# Substitutions in a minibinder against a Brassica RNase H domain protein

The target was an RNase H type-1 domain-containing protein from *Brassica cretica*, and the sequence used may represent a single domain of it. The binding site combined a strand near the C-terminus, neighboring strand residues, one face of a helix and the chain's proline-rich tail.

Target sequence: MHGTGDQNGLVGLYWYVSLDVLVDNNPVVTQVISLGNICLLDGSWTSSAQFSGCGWVWMDSGGNIQLMRTRNFTQRESALHSEVEALRWAMENMLQHSTCQSFRTDCKELIAMIKNPQAWPSFATELERIETLQICFPDFSIIHVPRARNQISDFLAKTARSFDRELLFIGCSIPVGLPRPPQI

The starting design was a 64-residue minibinder: MRYYNVLLPESVIDERMPTEEEALEAIRAADEIEEIEIEPGQYAKVYKDKETGEILALVLYRED

The two are predicted to dock like this:
Amino acid sequence: MHGTGDQNGLVGLYWYVSLDVLVDNNPVVTQVISLGNICLLDGSWTSSAQFSGCGWVWMDSGGNIQLMRTRNFTQRESALHSEVEALRWAMENMLQHSTCQSFRTDCKELIAMIKNPQAWPSFATELERIETLQICFPDFSIIHVPRARNQISDFLAKTARSFDRELLFIGCSIPVGLPRPPQI
Amino acid sequence: MRYYNVLLPESVIDERMPTEEEALEAIRAADEIEEIEIEPGQYAKVYKDKETGEILALVLYRED
């Protein structure tokens, strides 16, 4: 426990006022993390692939994975198109499976598109679809996270992109202690 | 903390989180395993039915 485990001469202060509060007035990080269910998402694209990939992870406020999915789809025009498709798919899934209204991406351009779709006419069709979905999310939010904090979604998306056939998978994270899979 | 991310095909799971038993059953049903390095230190083990070529489970893991 933080308060009983003295980390330095200021442990009592840090325990009572978390490190998030000490970086203080960074309400995006602190308030977003503490506000409830979140969905981390990522798209994956490379110029020579047959398929683009996307993946998402739905987590509760304690960081426990509730659900994850990965899929590929016909190669999109660009990496940014794959990111937009990943968001669209994540939103559809959250409507179907969750009360989650908070999304995370490591793509700053995606956030810019949501804020000001008119500035992105090449994505007008895709952004119109997302705007329609947003009607179903009265408390919608999308926030940037560093790639280092989006590793599971990135891994899911890249995995799906790496196959030469259509994939659609659903899963969970199983803690250490499971038997290792057999090798052939 | 290390963990295994186990994913099953949608046709087997009704879009819900697989149970531990379901994941293990899919892994045991496979008679062919292929390992792919997705990124340095990040691996996908592909559990397949050798006769049909169908993927029965994916296990994603990292080396730390």

The binder's first strand paired with the target backbone from I170 to I174, while its other strands lay against target residues F155, T159, F163 and F169. Each variant was made from the working design, the best one so far, and compared with it. All structures and outcomes here were computed predictions, untested by experiment.

## M17K

M17K, in a binder loop, was predicted to be advantageous. Methionine had rested against target Q66 and C172. Lysine kept the C172 contact, reached target L67 and hydrogen-bonded to the backbone of Q66. The binder also shifted, bringing its L24 against target L178.

Lysine offers a long nonpolar stem with a hydrogen-bond donor at the tip, which may suit a spot with accessible target backbone. M17K was carried forward.

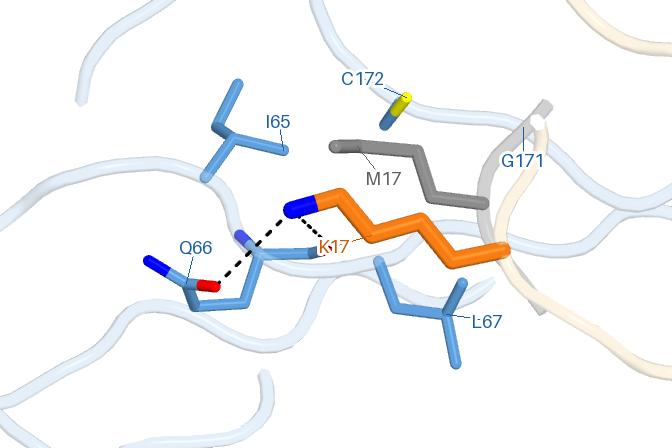
M17K near target Q66, L67 and C172, with the old side chain in gray, the new one in orange and target residues in blue. Throughout, dashed lines are the polar contacts of just the one model drawn; a bond that most other predictions lack is treated as absent in the text.

## Q42I

In the binder's third strand, Q42I was predicted to be severely damaging. Glutamine had lain against target F155, whereas isoleucine only grazed target Q151. The binder moved, and although its E39 and A44 found new contacts, its I36 lost target F163 and its I38 lost target K158 and T159. The cost may have come from this wider loosening along the helix. Q42 stayed.

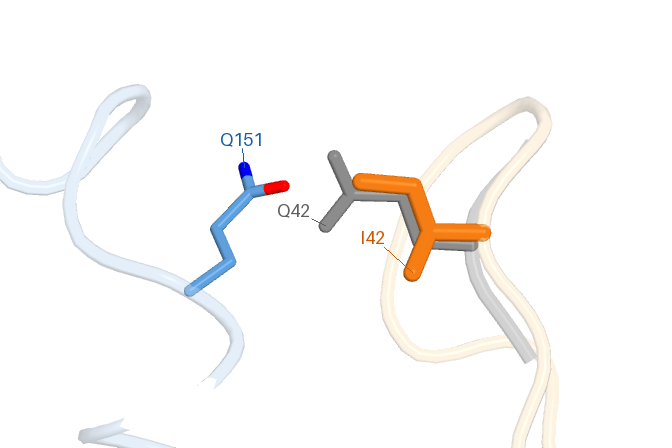
Q42I beside target Q151, with the old binder overlaid on the new pose.

## L8M

L8M, in the first strand, came out as advantageous in the prediction. Both residues made the same backbone hydrogen bond with target I170, so the local contacts did not explain the gain. The binder settled differently, with its L58 gaining target F163 and its I13 leaving target I170. L8M joined M17K in the working design.

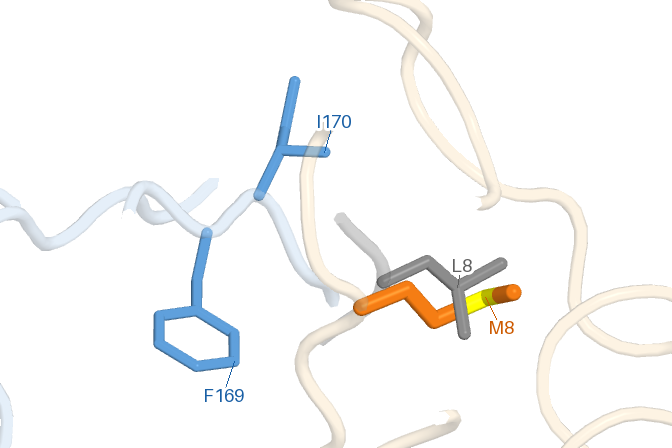
L8M with target F169 and I170.

## Y43M

The third-strand substitution Y43M was predicted to be tolerated, with no real gain or loss. Tyrosine and methionine each only brushed target F155, suggesting that this position contributed little to the interface, although the pose did shift. The working design kept Y43.

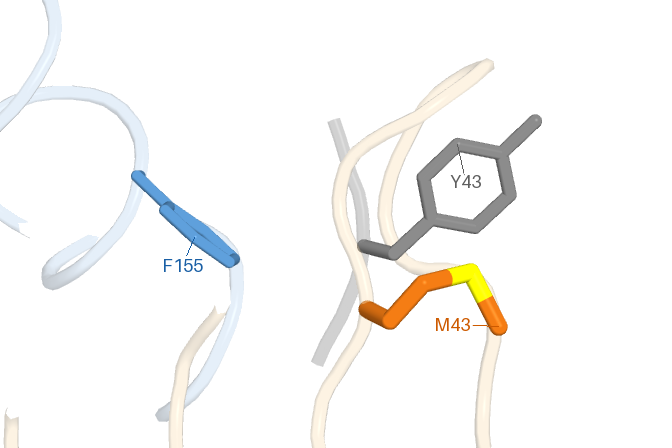
Y43M next to target F155.

## Q42L

Q42L was predicted to be damaging and was not kept. Leucine preserved the contact with target F155, but the binder shifted and its E39 ended up near target D154, a potentially repulsive pairing of negative charges. Since both hydrophobic replacements did worse than glutamine, its polar end may have helped position this part of the binder.

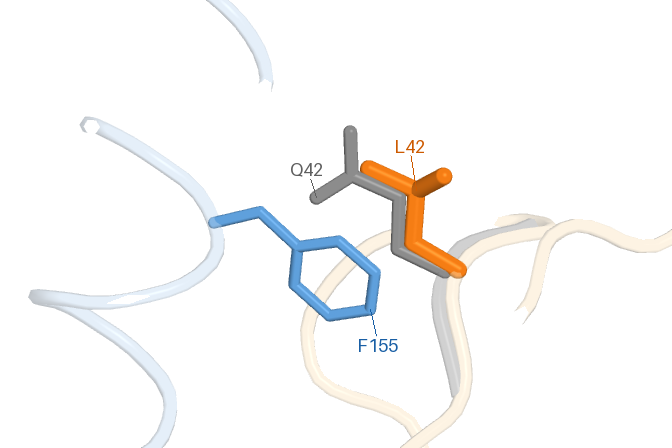
Q42L and target F155, with the old binder superimposed on the new pose.

## I36R/R62E

Together, I36R in the second strand and R62E in the fourth were predicted to be advantageous. Binder I36 had made only marginal contact with target F163. Arginine lay against that ring and hydrogen-bonded to both the backbone and side chain of target S162. At binder position 62, glutamate gave up arginine's hydrogen bond to target Q151 and rested against target F155.

This variant alone could not show which substitution mattered. Both entered the working design.

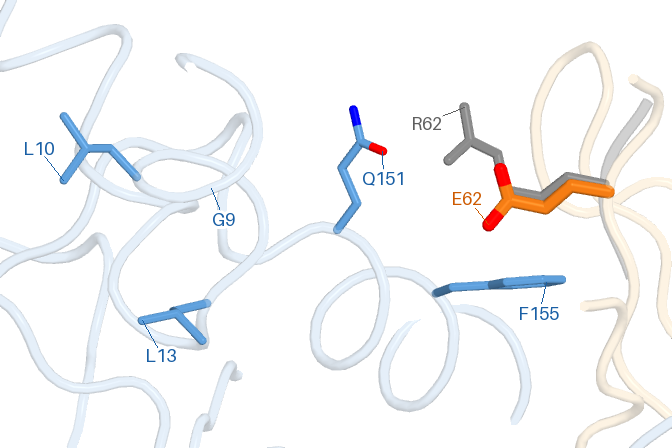
R62E with target Q151 and F155, along with target G9, L10 and L13.

## Y3P

Y3P, at the start of the first strand, was predicted to be tolerated but brought no improvement. Tyrosine had covered target S173, I174 and P175, while proline touched target V176. The binder's first two residues lost their contacts, including a backbone hydrogen bond. New interactions of binder Y4 with target R180 and binder K45 with target Q183 may have compensated. Y3 was retained.

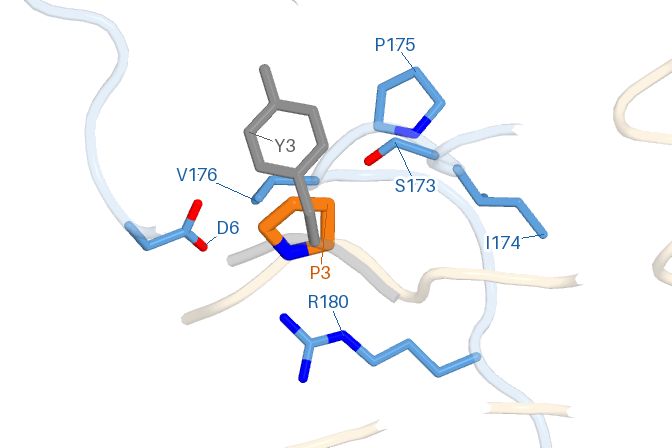
Y3P alongside target S173, I174, P175 and V176.

## Y4W

The prediction for Y4W was essentially neutral. The backbone hydrogen bond to target I174 survived, and the larger ring traded target P182 and I184 for V176 and P181, while binder R2 stopped packing against V176. One set of nonpolar contacts with the tail seemed about as useful as the other, and the working design was unchanged.

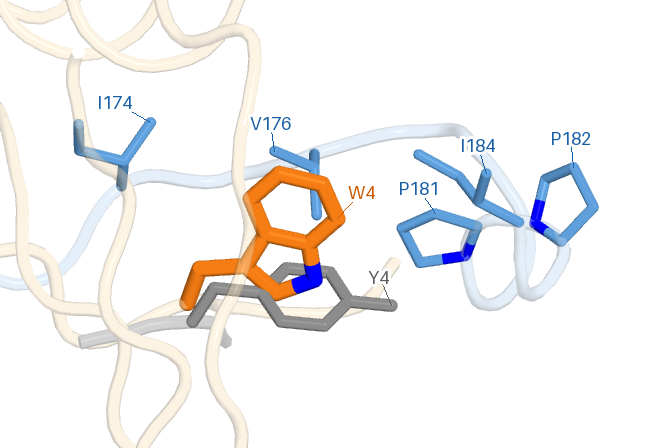
Y4W among target I174, V176, P181, P182 and I184.

## R2L

Near the binder's N-terminus, R2L was predicted to be tolerated, without benefit. Leucine reproduced both of arginine's interactions with target V176, the backbone hydrogen bond and the packing, so the positive charge appeared dispensable. Binder Y4 lost touch with target I184 at no evident cost. The substitution was not adopted.

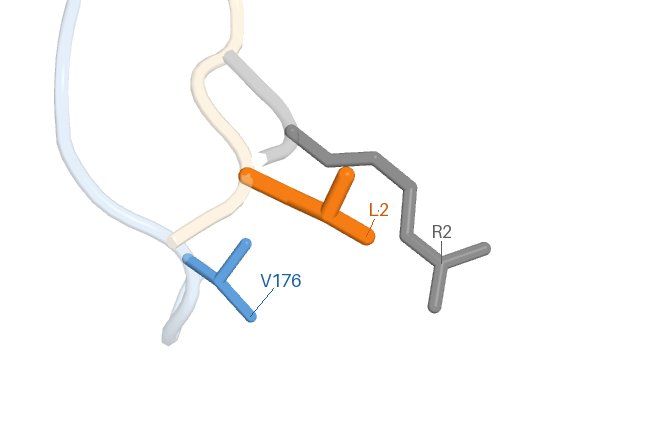
R2L beside target V176.

## Y4L/L7R

The first-strand pair Y4L/L7R was predicted to be highly damaging. Binder L7 had occupied a hydrophobic patch formed by target M68, L156, F169, I170 and G171, and arginine retained only F169. Leucine at binder position 4 kept the backbone bond to target I174 but lost P182 and I184. The pose shifted, and the binder's first three residues each lost some packing.

Placing a charge in that nonpolar patch was a plausible cause, though neither substitution was tested alone. Both were discarded.

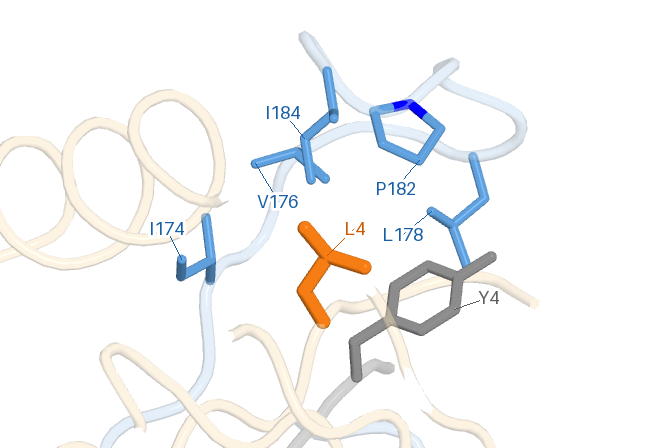
Y4L with target I174, V176, L178, P182 and I184.

## Y3I

Y3I was predicted to make little difference. Isoleucine, which is well suited to strands, met the same target residues as tyrosine: S173, I174 and P175. As with proline, removing the aromatic ring here appeared harmless. The working design still kept Y3.

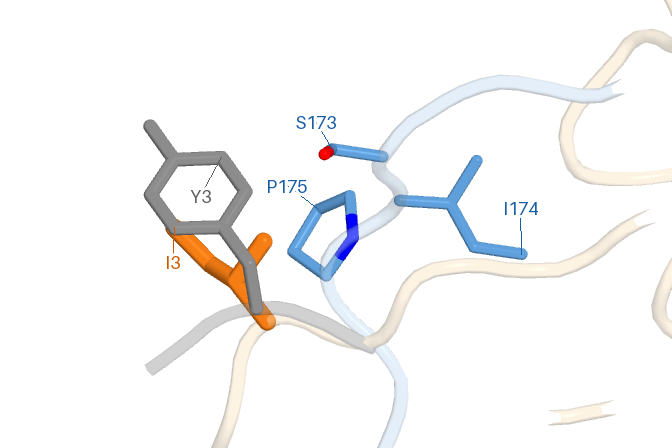
Y3I against target S173, I174 and P175.

## R36I

Restoring the starting residue with R36I was predicted to be tolerated, leaving the design about level. The hydrogen bonds to target S162 disappeared, and isoleucine only skimmed S162 and F163, while binder L58 regained contact with target F163.

Because this variant still carried E62, it suggested that R62E had supplied most of the earlier pair's benefit, even though the new hydrogen bonds had belonged to R36. With nothing gained by reverting, R36 remained.

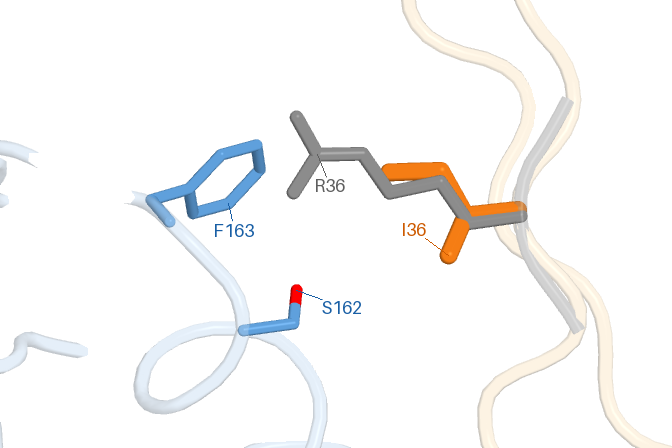
R36I near target S162 and F163.

## L60N

In the fourth strand, L60N was predicted to be damaging. Leucine had spanned F155, L156 and T159 on the target helix, but asparagine reached only F155, and binder E62 lost its contact with that ring. New packing by binder A44 and L58 did not make up the difference. A polar amide was probably a poor match for this largely nonpolar face, and L60 stayed.

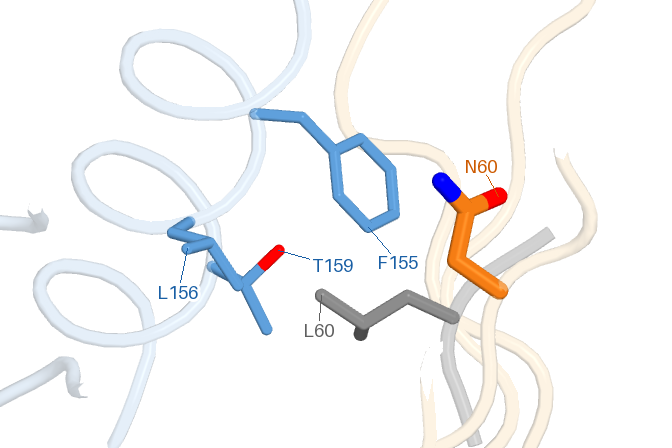
L60N facing target F155, L156 and T159.

## I38V/L58I

Combining I38V in the second strand with L58I in the fourth was damaging in the prediction. Valine still touched target F155, K158 and T159. Binder position 58 kept target F169 but exchanged T159 for F163, and binder L7 exchanged target I170 for T70.

Both substitutions preserved hydrophobicity, so side-chain size or branching may have mattered, but their effects could not be separated. Neither was carried forward.

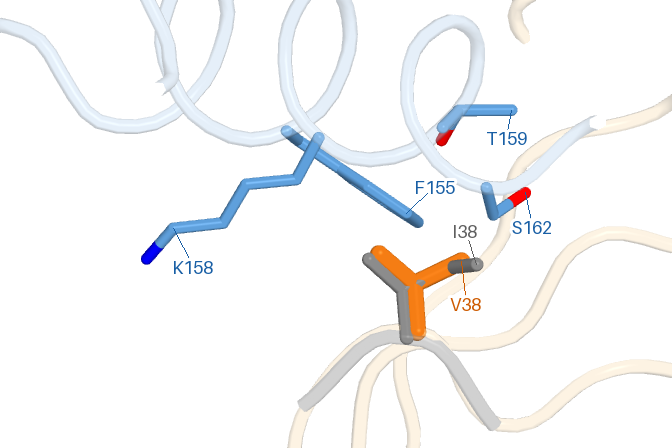
I38V with target F155, K158, T159 and S162.

## P18V

The loop substitution P18V was predicted to be strongly damaging. Valine kept proline's contacts with target I170 and G171 and even added C172. The only loss, binder Y4 against target I184, also occurred in tolerated variants, so the contacts did not account for the result. Proline restricts the backbone and may have held this loop in a useful shape. P18 was retained.

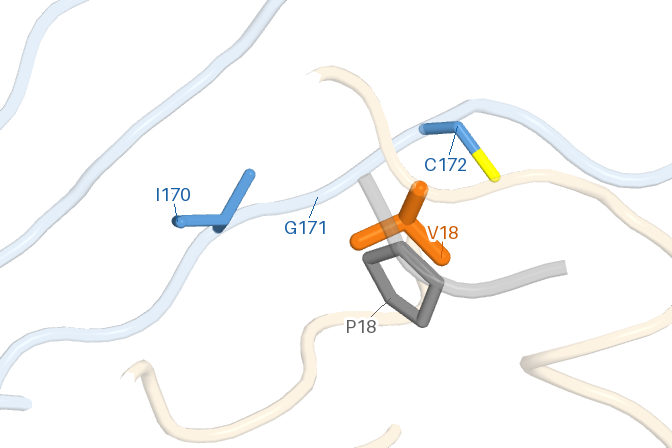
P18V beside target I170, G171 and C172.

## L24W/R36K

L24W in the binder's helix, paired with R36K, was predicted to be tolerated with no net change. Leucine had lacked a consistent target contact, whereas tryptophan reached target I174 and V176, and binder R2 lost its packing against V176. Lysine kept arginine's contact with target F163 and its bond to the S162 backbone, but not the bond to that serine's side chain. Any gains and losses apparently balanced, and neither substitution was kept.

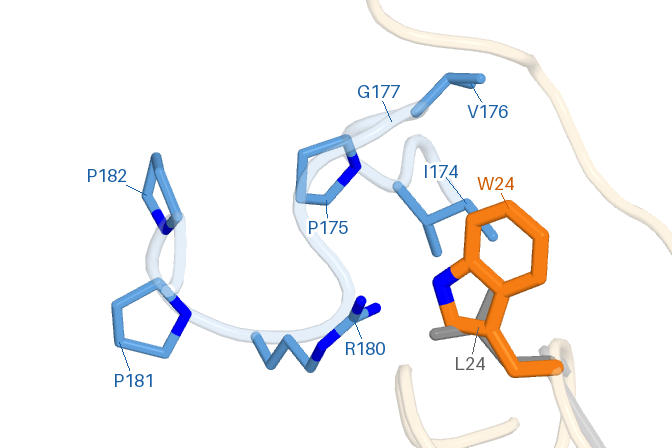
L24W near target I174, V176 and neighboring tail residues.

## I38A

I38A was predicted to be damaging and was set aside. Isoleucine had bridged target F155, K158 and T159, while alanine touched only F155. Binder E39 also came close to the like-charged target D154. A lone methyl group was probably too small to cover this stretch of helix, a reading consistent with the poorer result for the pair containing I38V.

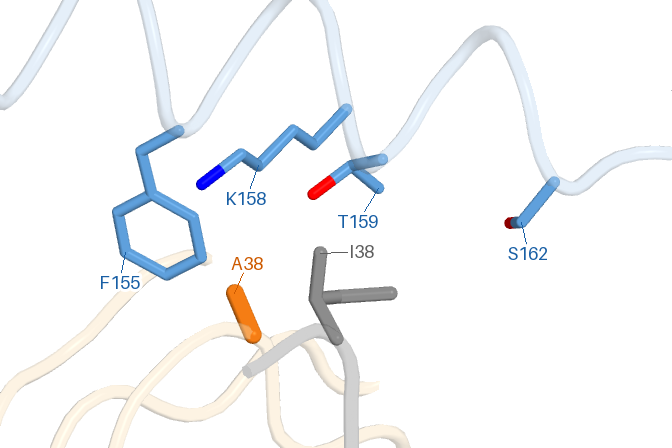
I38A opposite target F155, K158, T159 and S162.

## The final design

The best design carried L8M/M17K/I36R/R62E. It was predicted to be far better than the starting design, and its interface was modelled with confidence.

Final sequence: MRYYNVLMPESVIDERKPTEEEALEAIRAADEIEEREIEPGQYAKVYKDKETGEILALVLYEED

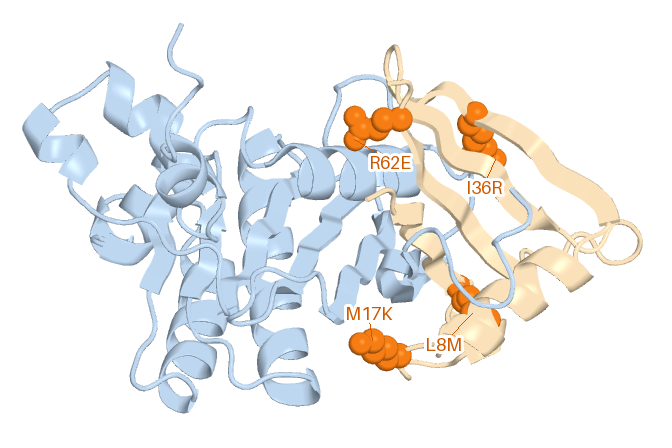
The final complex, with the target in pale blue, the binder in pale orange and the side chains that differ from the start as orange spheres.

## What this target wants from a binder

The predictions favored a binder that paired its first strand with the target's C-terminal strand and covered the adjacent nonpolar surface. Binder positions 2, 4, 6, 8 and 10 supplied the backbone hydrogen bonds, with methionine preferred to leucine at 8. Hydrophobic side chains carried the main packing: binder L7 in the patch around target M68, L156 and F169, I38 and L60 on the target helix, and L58 between target T159 and F169.

Around that center, the predictions favored lysine at binder position 17, proline at 18, glutamine at 42 and probably glutamate at 62. Positions 2, 3, 36 and 43 accepted quite different side chains, and position 4 accepted another aromatic ring.

The changes to avoid were shrinking I38 to alanine, putting polar asparagine at 60, replacing P18 with valine and placing a branched hydrophobic residue at 42. A charge at position 7 and altered branching at 58 also looked risky, though each was seen only in a pair. Extra contacts or hydrogen bonds did not by themselves guarantee better predicted binding.